Side chains at the interface of a FlaR minibinder

The surface covered on FlaR, a DNA topology modulation protein from Parvularcula marina, runs from a strand and the C-terminal helix, across a neighboring helical stretch, to a patch of aromatic and charged residues. A 73-residue minibinder spans it with three helices and a long loop. All complexes here are computer models, and the binding outcomes are predictions drawn from them, not measurements.

Target sequence: MELHRIMIIGGAGAGKSTLARQIGERLSLPVIHLDAVFWQPGWVEPDRDTFNENVRRIIEDESWVIEGNYSATWPERAARADLIVFLDVSTGRRIYRAIHRSLTNYGKTRQDMAPGCVEKFDPAFIKWVADYRWRGRPKTLRLLEDPVVADKAFTLRNKDDVSNFLATLDRLGQ

Starting binder: QSESDYNPIELTRIEFTRRNLADRGLTGFTLDELLRIGKAAAAAIAAEAKEAAEFADLDDTPDGFAEWKRRRQ

Computed backbone of the complex, before any changes:
Amino acid sequence: MELHRIMIIGGAGAGKSTLARQIGERLSLPVIHLDAVFWQPGWVEPDRDTFNENVRRIIEDESWVIEGNYSATWPERAARADLIVFLDVSTGRRIYRAIHRSLTNYGKTRQDMAPGCVEKFDPAFIKWVADYRWRGRPKTLRLLEDPVVADKAFTLRNKDDVSNFLATLDRLGQ
Amino acid sequence: QSESDYNPIELTRIEFTRRNLADRGLTGFTLDELLRIGKAAAAAIAAEAKEAAEFADLDDTPDGFAEWKRRRQ
């Protein structure tokens, strides 16, 4: 069995999009950013059932790196994934990255989004990012309580963990 | 012990664990020891789960943030 399907989850500001591209390059896998599948141009929300059906269709492909939360399809993604990566980056680092992105990309379309989804600065978003430790992190940890999921889940908390994980993939790809 | 005795998920666990331990100056583990240590570390992370907080039904996504903002108004 080779590594064909990689699932990536984690809080806003954790660096999921960047890691997905790095993994996709190393394993020669297509990268799917779920925010780009979800949001229509101009931050228009789609029909949720249509989005979930599209994600389920993507999950059935042989090879992928899928990054994004959208928990309605977590069971299907986790079941199909060969590895699951949880980017469990500290609250402080995630806040820093969120602020940095807002300041450096203000007015630009995010590369991991649909065309016309322009970056804005919103101070309330910083509180949302900070509250992940009470809102999103417990939800993610409950997914990992399933032993089948846990066996293939890798929690990366800092840049050294990310570097070691990428180096692991490089070594095993030989 | 030979790496051919392990599947790709196990090999990923082994090598990732080896590198993390080596960063702390800890070396000399067998492949079975690395696998067991790595699995135990993964299980310990899952055990960190706490009671769900307010808004736990919201995903950590831009649409979850938009809904969070609506509920606060």

Each mutant carries one replacement in the binder and is compared with the baseline, the best design so far, which is initially the starting binder.

What effect does A49R have on the binder's affinity for the target?

Result: No discernible effect is predicted. Ala49, in the binder's long loop, rests against the target's Leu141, whereas arginine finds no lasting partner. The binder's Lys50 moves against the target's Leu141, Arg142 and Glu145, which may offset this and small losses nearby. The baseline is unchanged.

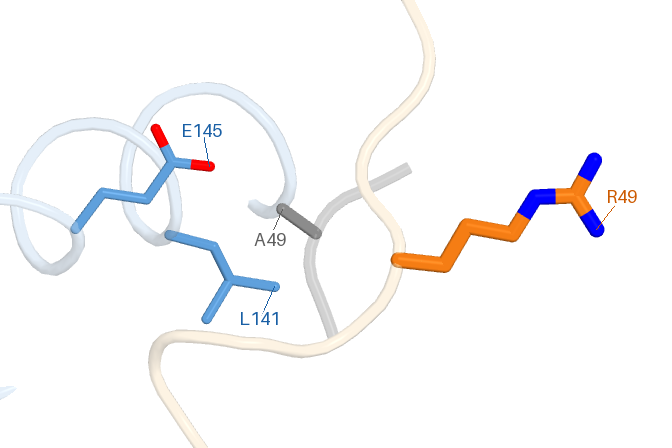
A49R beside the target's Leu141 and Glu145, with the old side chain gray, the new one orange and target residues blue. The close-ups each come from a single predicted structure, whose polar contacts are dashed; the text follows the consensus of the predictions, so the two can differ.

Would the F16Q mutant outcompete the baseline for the target?

Result: No, it is predicted to lose by a wide margin. Phe16, on the binder's first helix, nestles among the target's Phe154, Leu156, Asp161, Asn164 and Phe165. With glutamine, the model yields no reliable bound arrangement. A smaller, polar side chain probably cannot replace the ring in this partly hydrophobic pocket, so Phe16 stays.

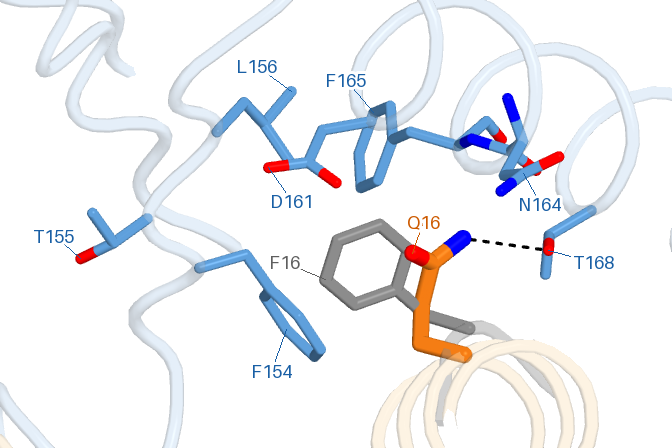
F16Q among the target's Phe154, Leu156, Asp161, Asn164 and Phe165.

Suppose you need a binder at least as good as the baseline. Does D23P clear that bar?

Result: Yes, it is predicted to match the baseline, though not displace it. Asp23, on the binder's first helix, hydrogen-bonds to the target's Asn164, and proline gives up that contact. The bond may be dispensable, or new ones from the binder's Lys50 and Asp60 may compensate.

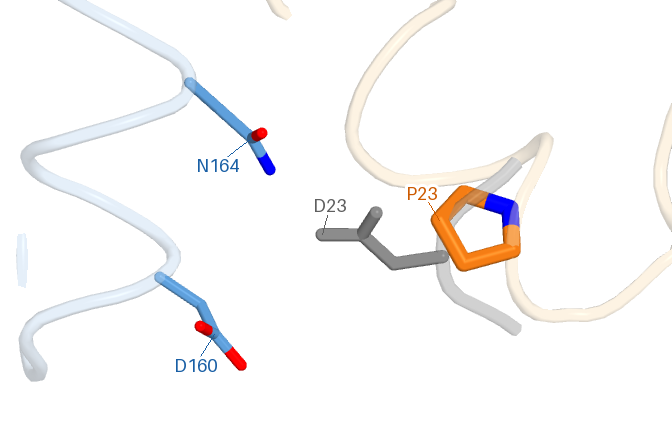
D23P near the target's Asp160 and Asn164.

How does F65W affect affinity?

Result: Predicted affinity is about the same. At this position on the binder's third helix, either ring lies against the target's Asp122, Ala124, Phe125 and Trp128. The patch seems to accommodate a larger aromatic group, although the binder's Asp60 loses touch with the target's Gly11 and Ala12. Phe65 is kept.

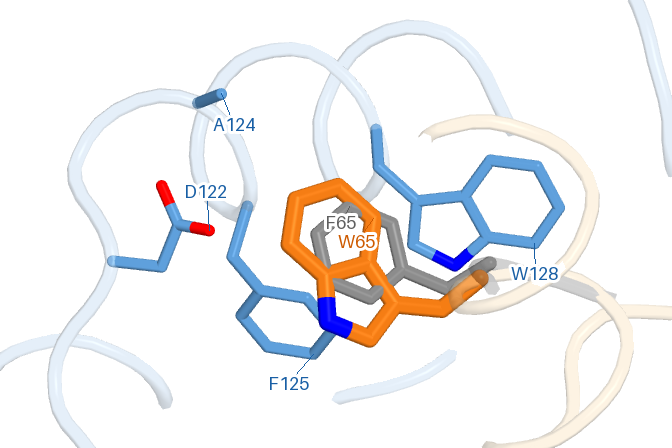
F65W with the target's Asp122, Ala124, Phe125 and Trp128.

Would I9L beat the baseline in a competition for the target?

Result: Plausibly not; the models look evenly matched. Ile9, early in the binder's first helix, touches the target's Asp82, Leu83 and Lys152. Leucine keeps Leu83 and Lys152 and trades Asp82 for Phe154. Similar size and hydrophobicity probably make the side chains interchangeable, and the baseline stands.

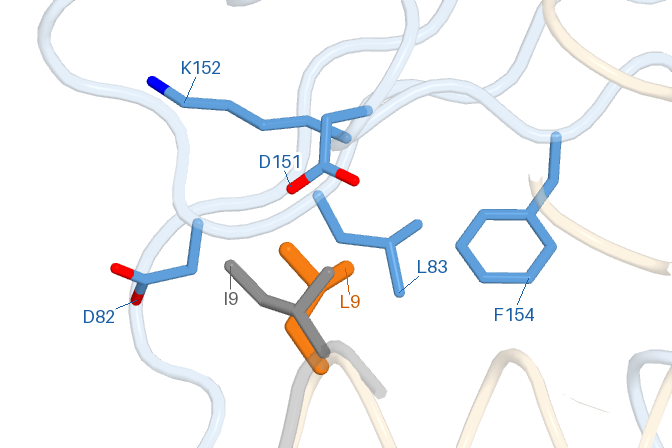
I9L near the target's Asp82, Leu83, Lys152 and Phe154.

Is the I9Y mutant at least as good as the baseline?

Result: No, it is predicted to fall short. Tyrosine hydrogen-bonds to the target's Asp82 and reaches Leu3, but leaves Leu83 and Lys152. The binder's Lys39 also gains a salt bridge to the target's Asp151. These additions apparently do not repay the loss of the snug aliphatic fit, so Ile9 remains.

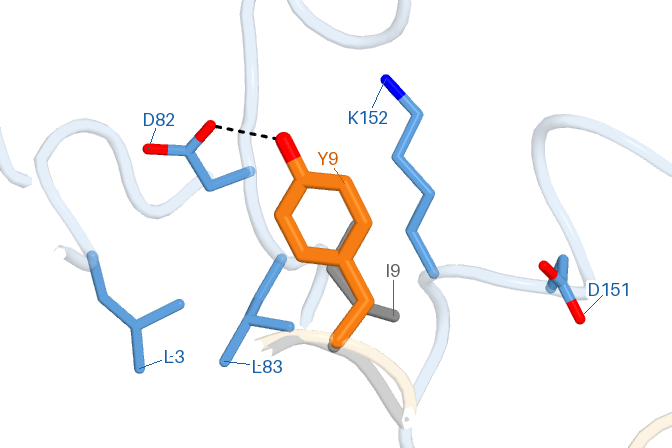
I9Y with the target's Leu3, Asp82, Leu83 and Lys152.

What does R19K do to affinity?

Result: The prediction shows no appreciable change. Arginine and lysine at this site on the binder's first helix both lie along the target's Asn164 and Ala167. Either long, positive side chain appears adequate, and the replacement is not adopted.

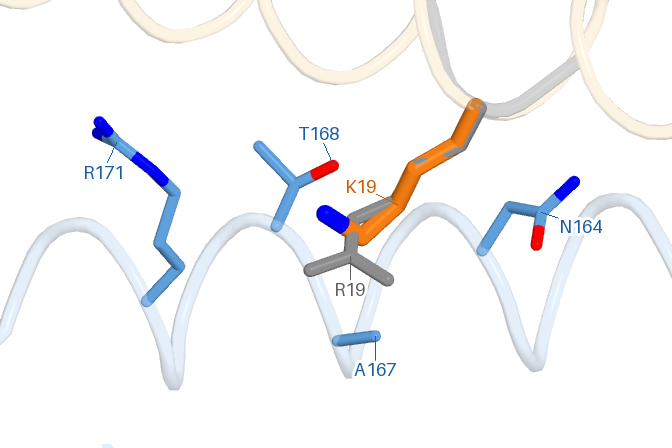
R19K beside the target's Asn164 and Ala167.

Would the E48R mutant win the target from the baseline?

Result: No, it is expected to lose heavily. Glu48, on the binder's second helix, forms salt bridges with the target's Arg137 and Arg157. The mutant cannot be placed on the target with any confidence. Reversing the charge probably turns attraction into repulsion while adding bulk, so Glu48 is retained.

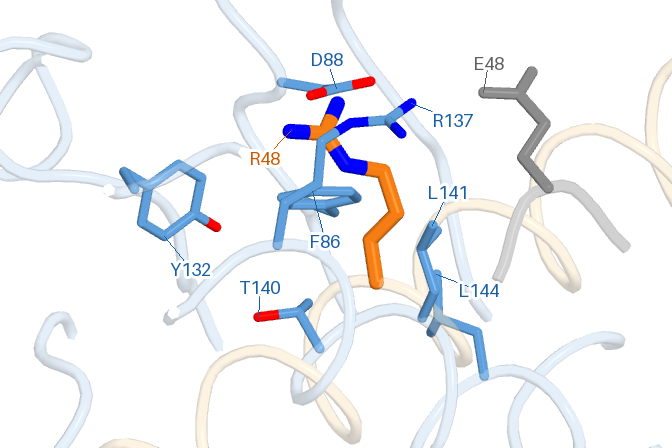
E48R overlaid on the baseline's pose, near the target's Asp88, Arg137 and Leu141.

Does I9M meet the standard set by the baseline?

Result: Yes, it is predicted to draw level, which leaves the baseline in place. Methionine keeps contact with the target's Leu83 and Lys152 and exchanges Asp82 for Asp151. Isoleucine, leucine and methionine all hold Leu83 and Lys152 while tyrosine does not, suggesting that this contact is what matters at the binder's position 9.

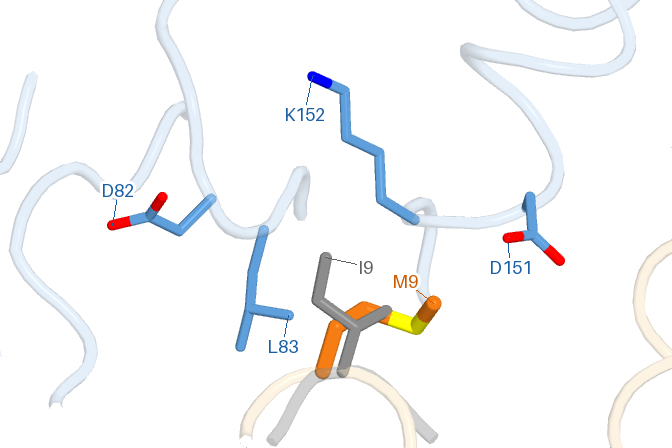
I9M near the target's Leu83, Asp151 and Lys152.

How does affinity respond to A41R?

Result: Predicted affinity increases. Ala41, on the binder's second helix, has no persistent contact with the target. Arginine reaches toward the target's Thr155, Arg157 and Asp161, but only grazes them, and some contacts elsewhere disappear, including the backbone hydrogen bond from the binder's Ala53 to the target's Trp134. Attraction to Asp161 may help, though such light contact does not fully explain the gain. A41R becomes the baseline.

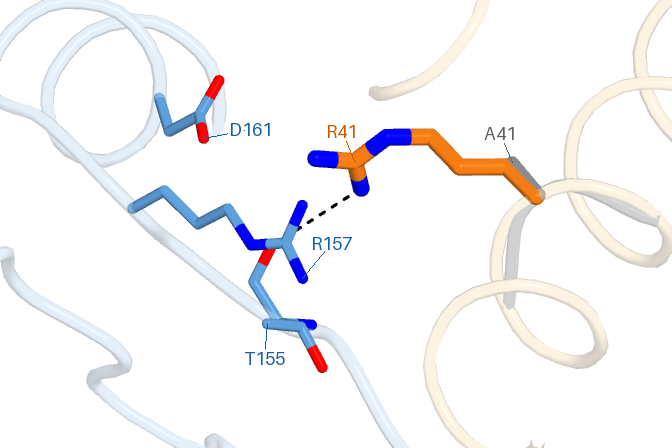
A41R with the target's Thr155, Arg157 and Asp161.

Would adding N20S give a mutant that outcompetes this baseline?

Result: Probably not; the prediction is roughly a tie. Asn20, on the binder's first helix, hydrogen-bonds to the target's Asn164, which the shorter serine only brushes. Meanwhile the binder's Thr12 meets the target's Leu83, and Ala53 recovers its bond to the target's Trp134. As with D23P, losing a bond to Asn164 seems affordable. Asn20 stays.

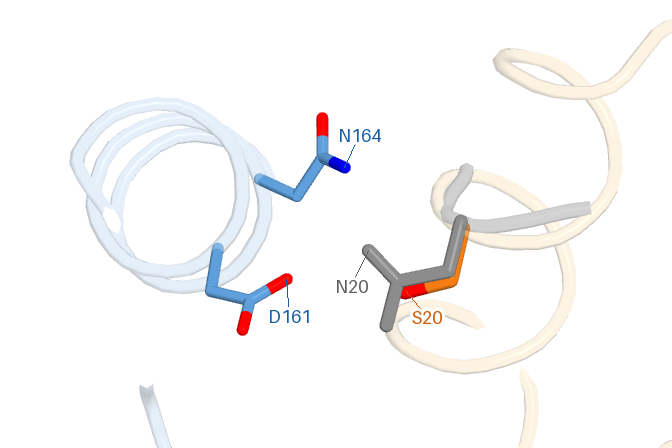
N20S near the target's Asp161 and Asn164.

If only a binder that equals or exceeds the baseline will do, does E51M qualify?

Result: No, its predicted binding is weaker. In the binder's long loop, glutamate and methionine alike make only glancing contact with the target's Pro138 and Arg142, so the contacts do not explain the decline. Losing a negative charge near Arg142 is one possible cause. Glu51 is kept.

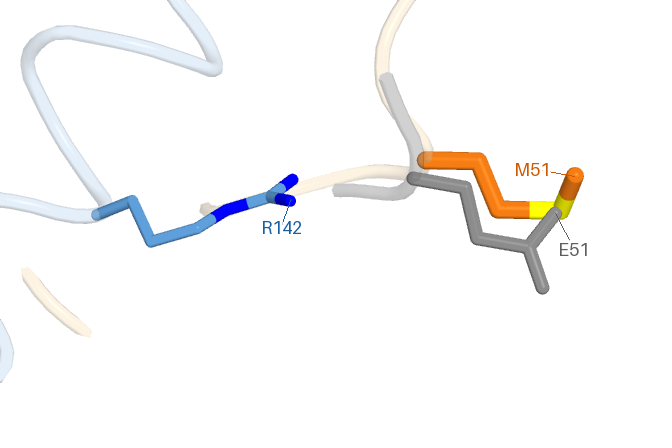
E51M beside the target's Arg142.

What is the effect of A53D on affinity?

Result: A large increase is predicted. Ala53, in the binder's long loop, leans on the target's Trp134. Aspartate keeps that contact, restores the backbone hydrogen bond to Trp134 and also lies against Arg135. Farther along, the binder's Asp60, Pro62 and Asp63 gain contact with the target's Asn69, Trp43 and Trp39, respectively.

The backbone bond alone is unlikely to be the reason, since N20S restores it without benefit. A negative charge may suit this arginine-rich stretch and help seat the loop, although Asp53 shows no salt bridge. A53D joins A41R in the baseline.

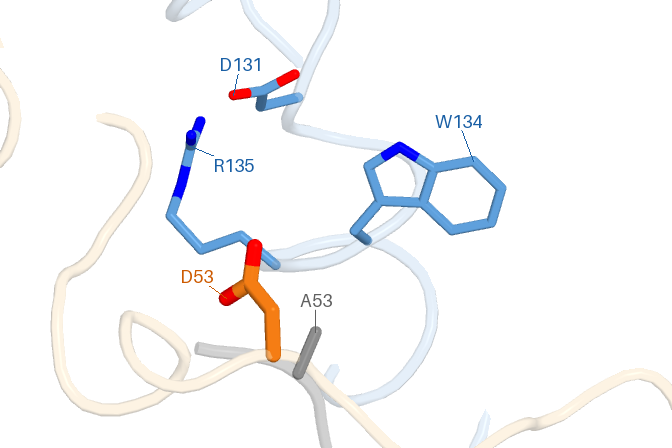
A53D with the target's Asp131, Trp134 and Arg135.

Would D60E outdo the baseline in competing for the target?

Result: Plausibly not; the two are predicted to bind about equally. Both acids, late in the binder's long loop, form a salt bridge with the target's Arg135 and touch Asn69 and Tyr132. The longer glutamate swaps a hydrogen bond to the target's Ala12 backbone for one to Gly136. The binder's Asp59 also switches its salt bridge from the target's Lys139 to Arg48. These exchanges appear to cancel, and Asp60 remains.

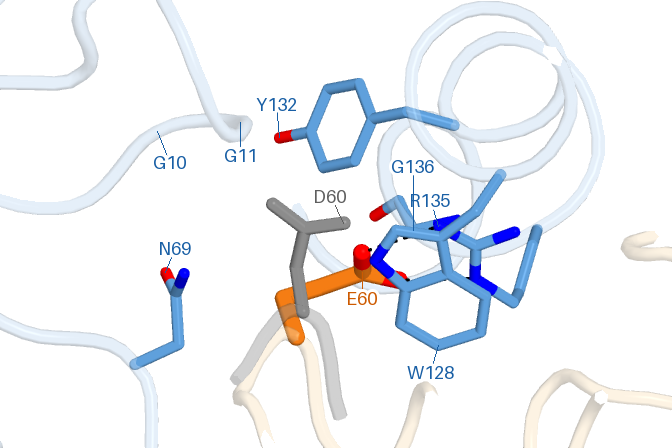
D60E among the target's Asn69, Tyr132, Arg135 and Gly136.

Does the F65Y mutant measure up to the baseline?

Result: Yes, it is predicted to match it. Tyrosine keeps the ring against the target's Ala124, Phe125 and Trp128 and adds hydrogen bonds to Asp122 and the Phe125 backbone. These bring no evident advantage, perhaps because they replace bonds to water. Phe65 is retained.

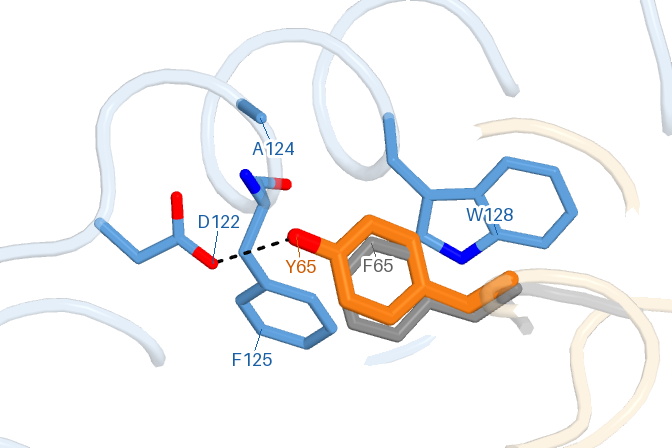
F65Y with the target's Asp122, Ala124, Phe125 and Trp128.

The best design overall is A41R/A53D, predicted to bind far better than the starting binder. Its complex is modeled with confidence, and in it Arg41 forms a salt bridge with the target's Asp161.

Final binder: QSESDYNPIELTRIEFTRRNLADRGLTGFTLDELLRIGKARAAAIAAEAKEADEFADLDDTPDGFAEWKRRRQ

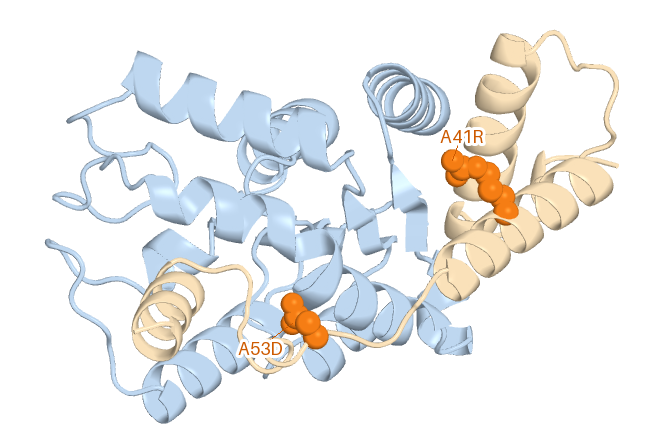
The whole final complex, with the target pale blue, the binder pale orange and the replaced side chains, Arg41 and Asp53, as orange spheres.

What does this target want from a binder? The predictions favor a hydrophobic ring at binder position 16, against the target's Phe154, Leu156 and Phe165, and an acid at 48, between the target's Arg137 and Arg157. They also favor arginine at 41, within reach of the target's Asp161, and aspartate at 53, beside its Trp134 and Arg135.

Other binder positions allow some choice: isoleucine, leucine or methionine at 9, any of the tested aromatics at 65, either acid at 60, and arginine or lysine at 19. Positions 20, 23 and 49 tolerate the replacements tried.

The predictions argue most strongly against glutamine at 16 and arginine at 48, and also against tyrosine at 9 and methionine in place of Glu51. Extra hydrogen bonds alone do not ensure better predicted binding on this surface; hydrophobic fit and complementary charge appear to count for more.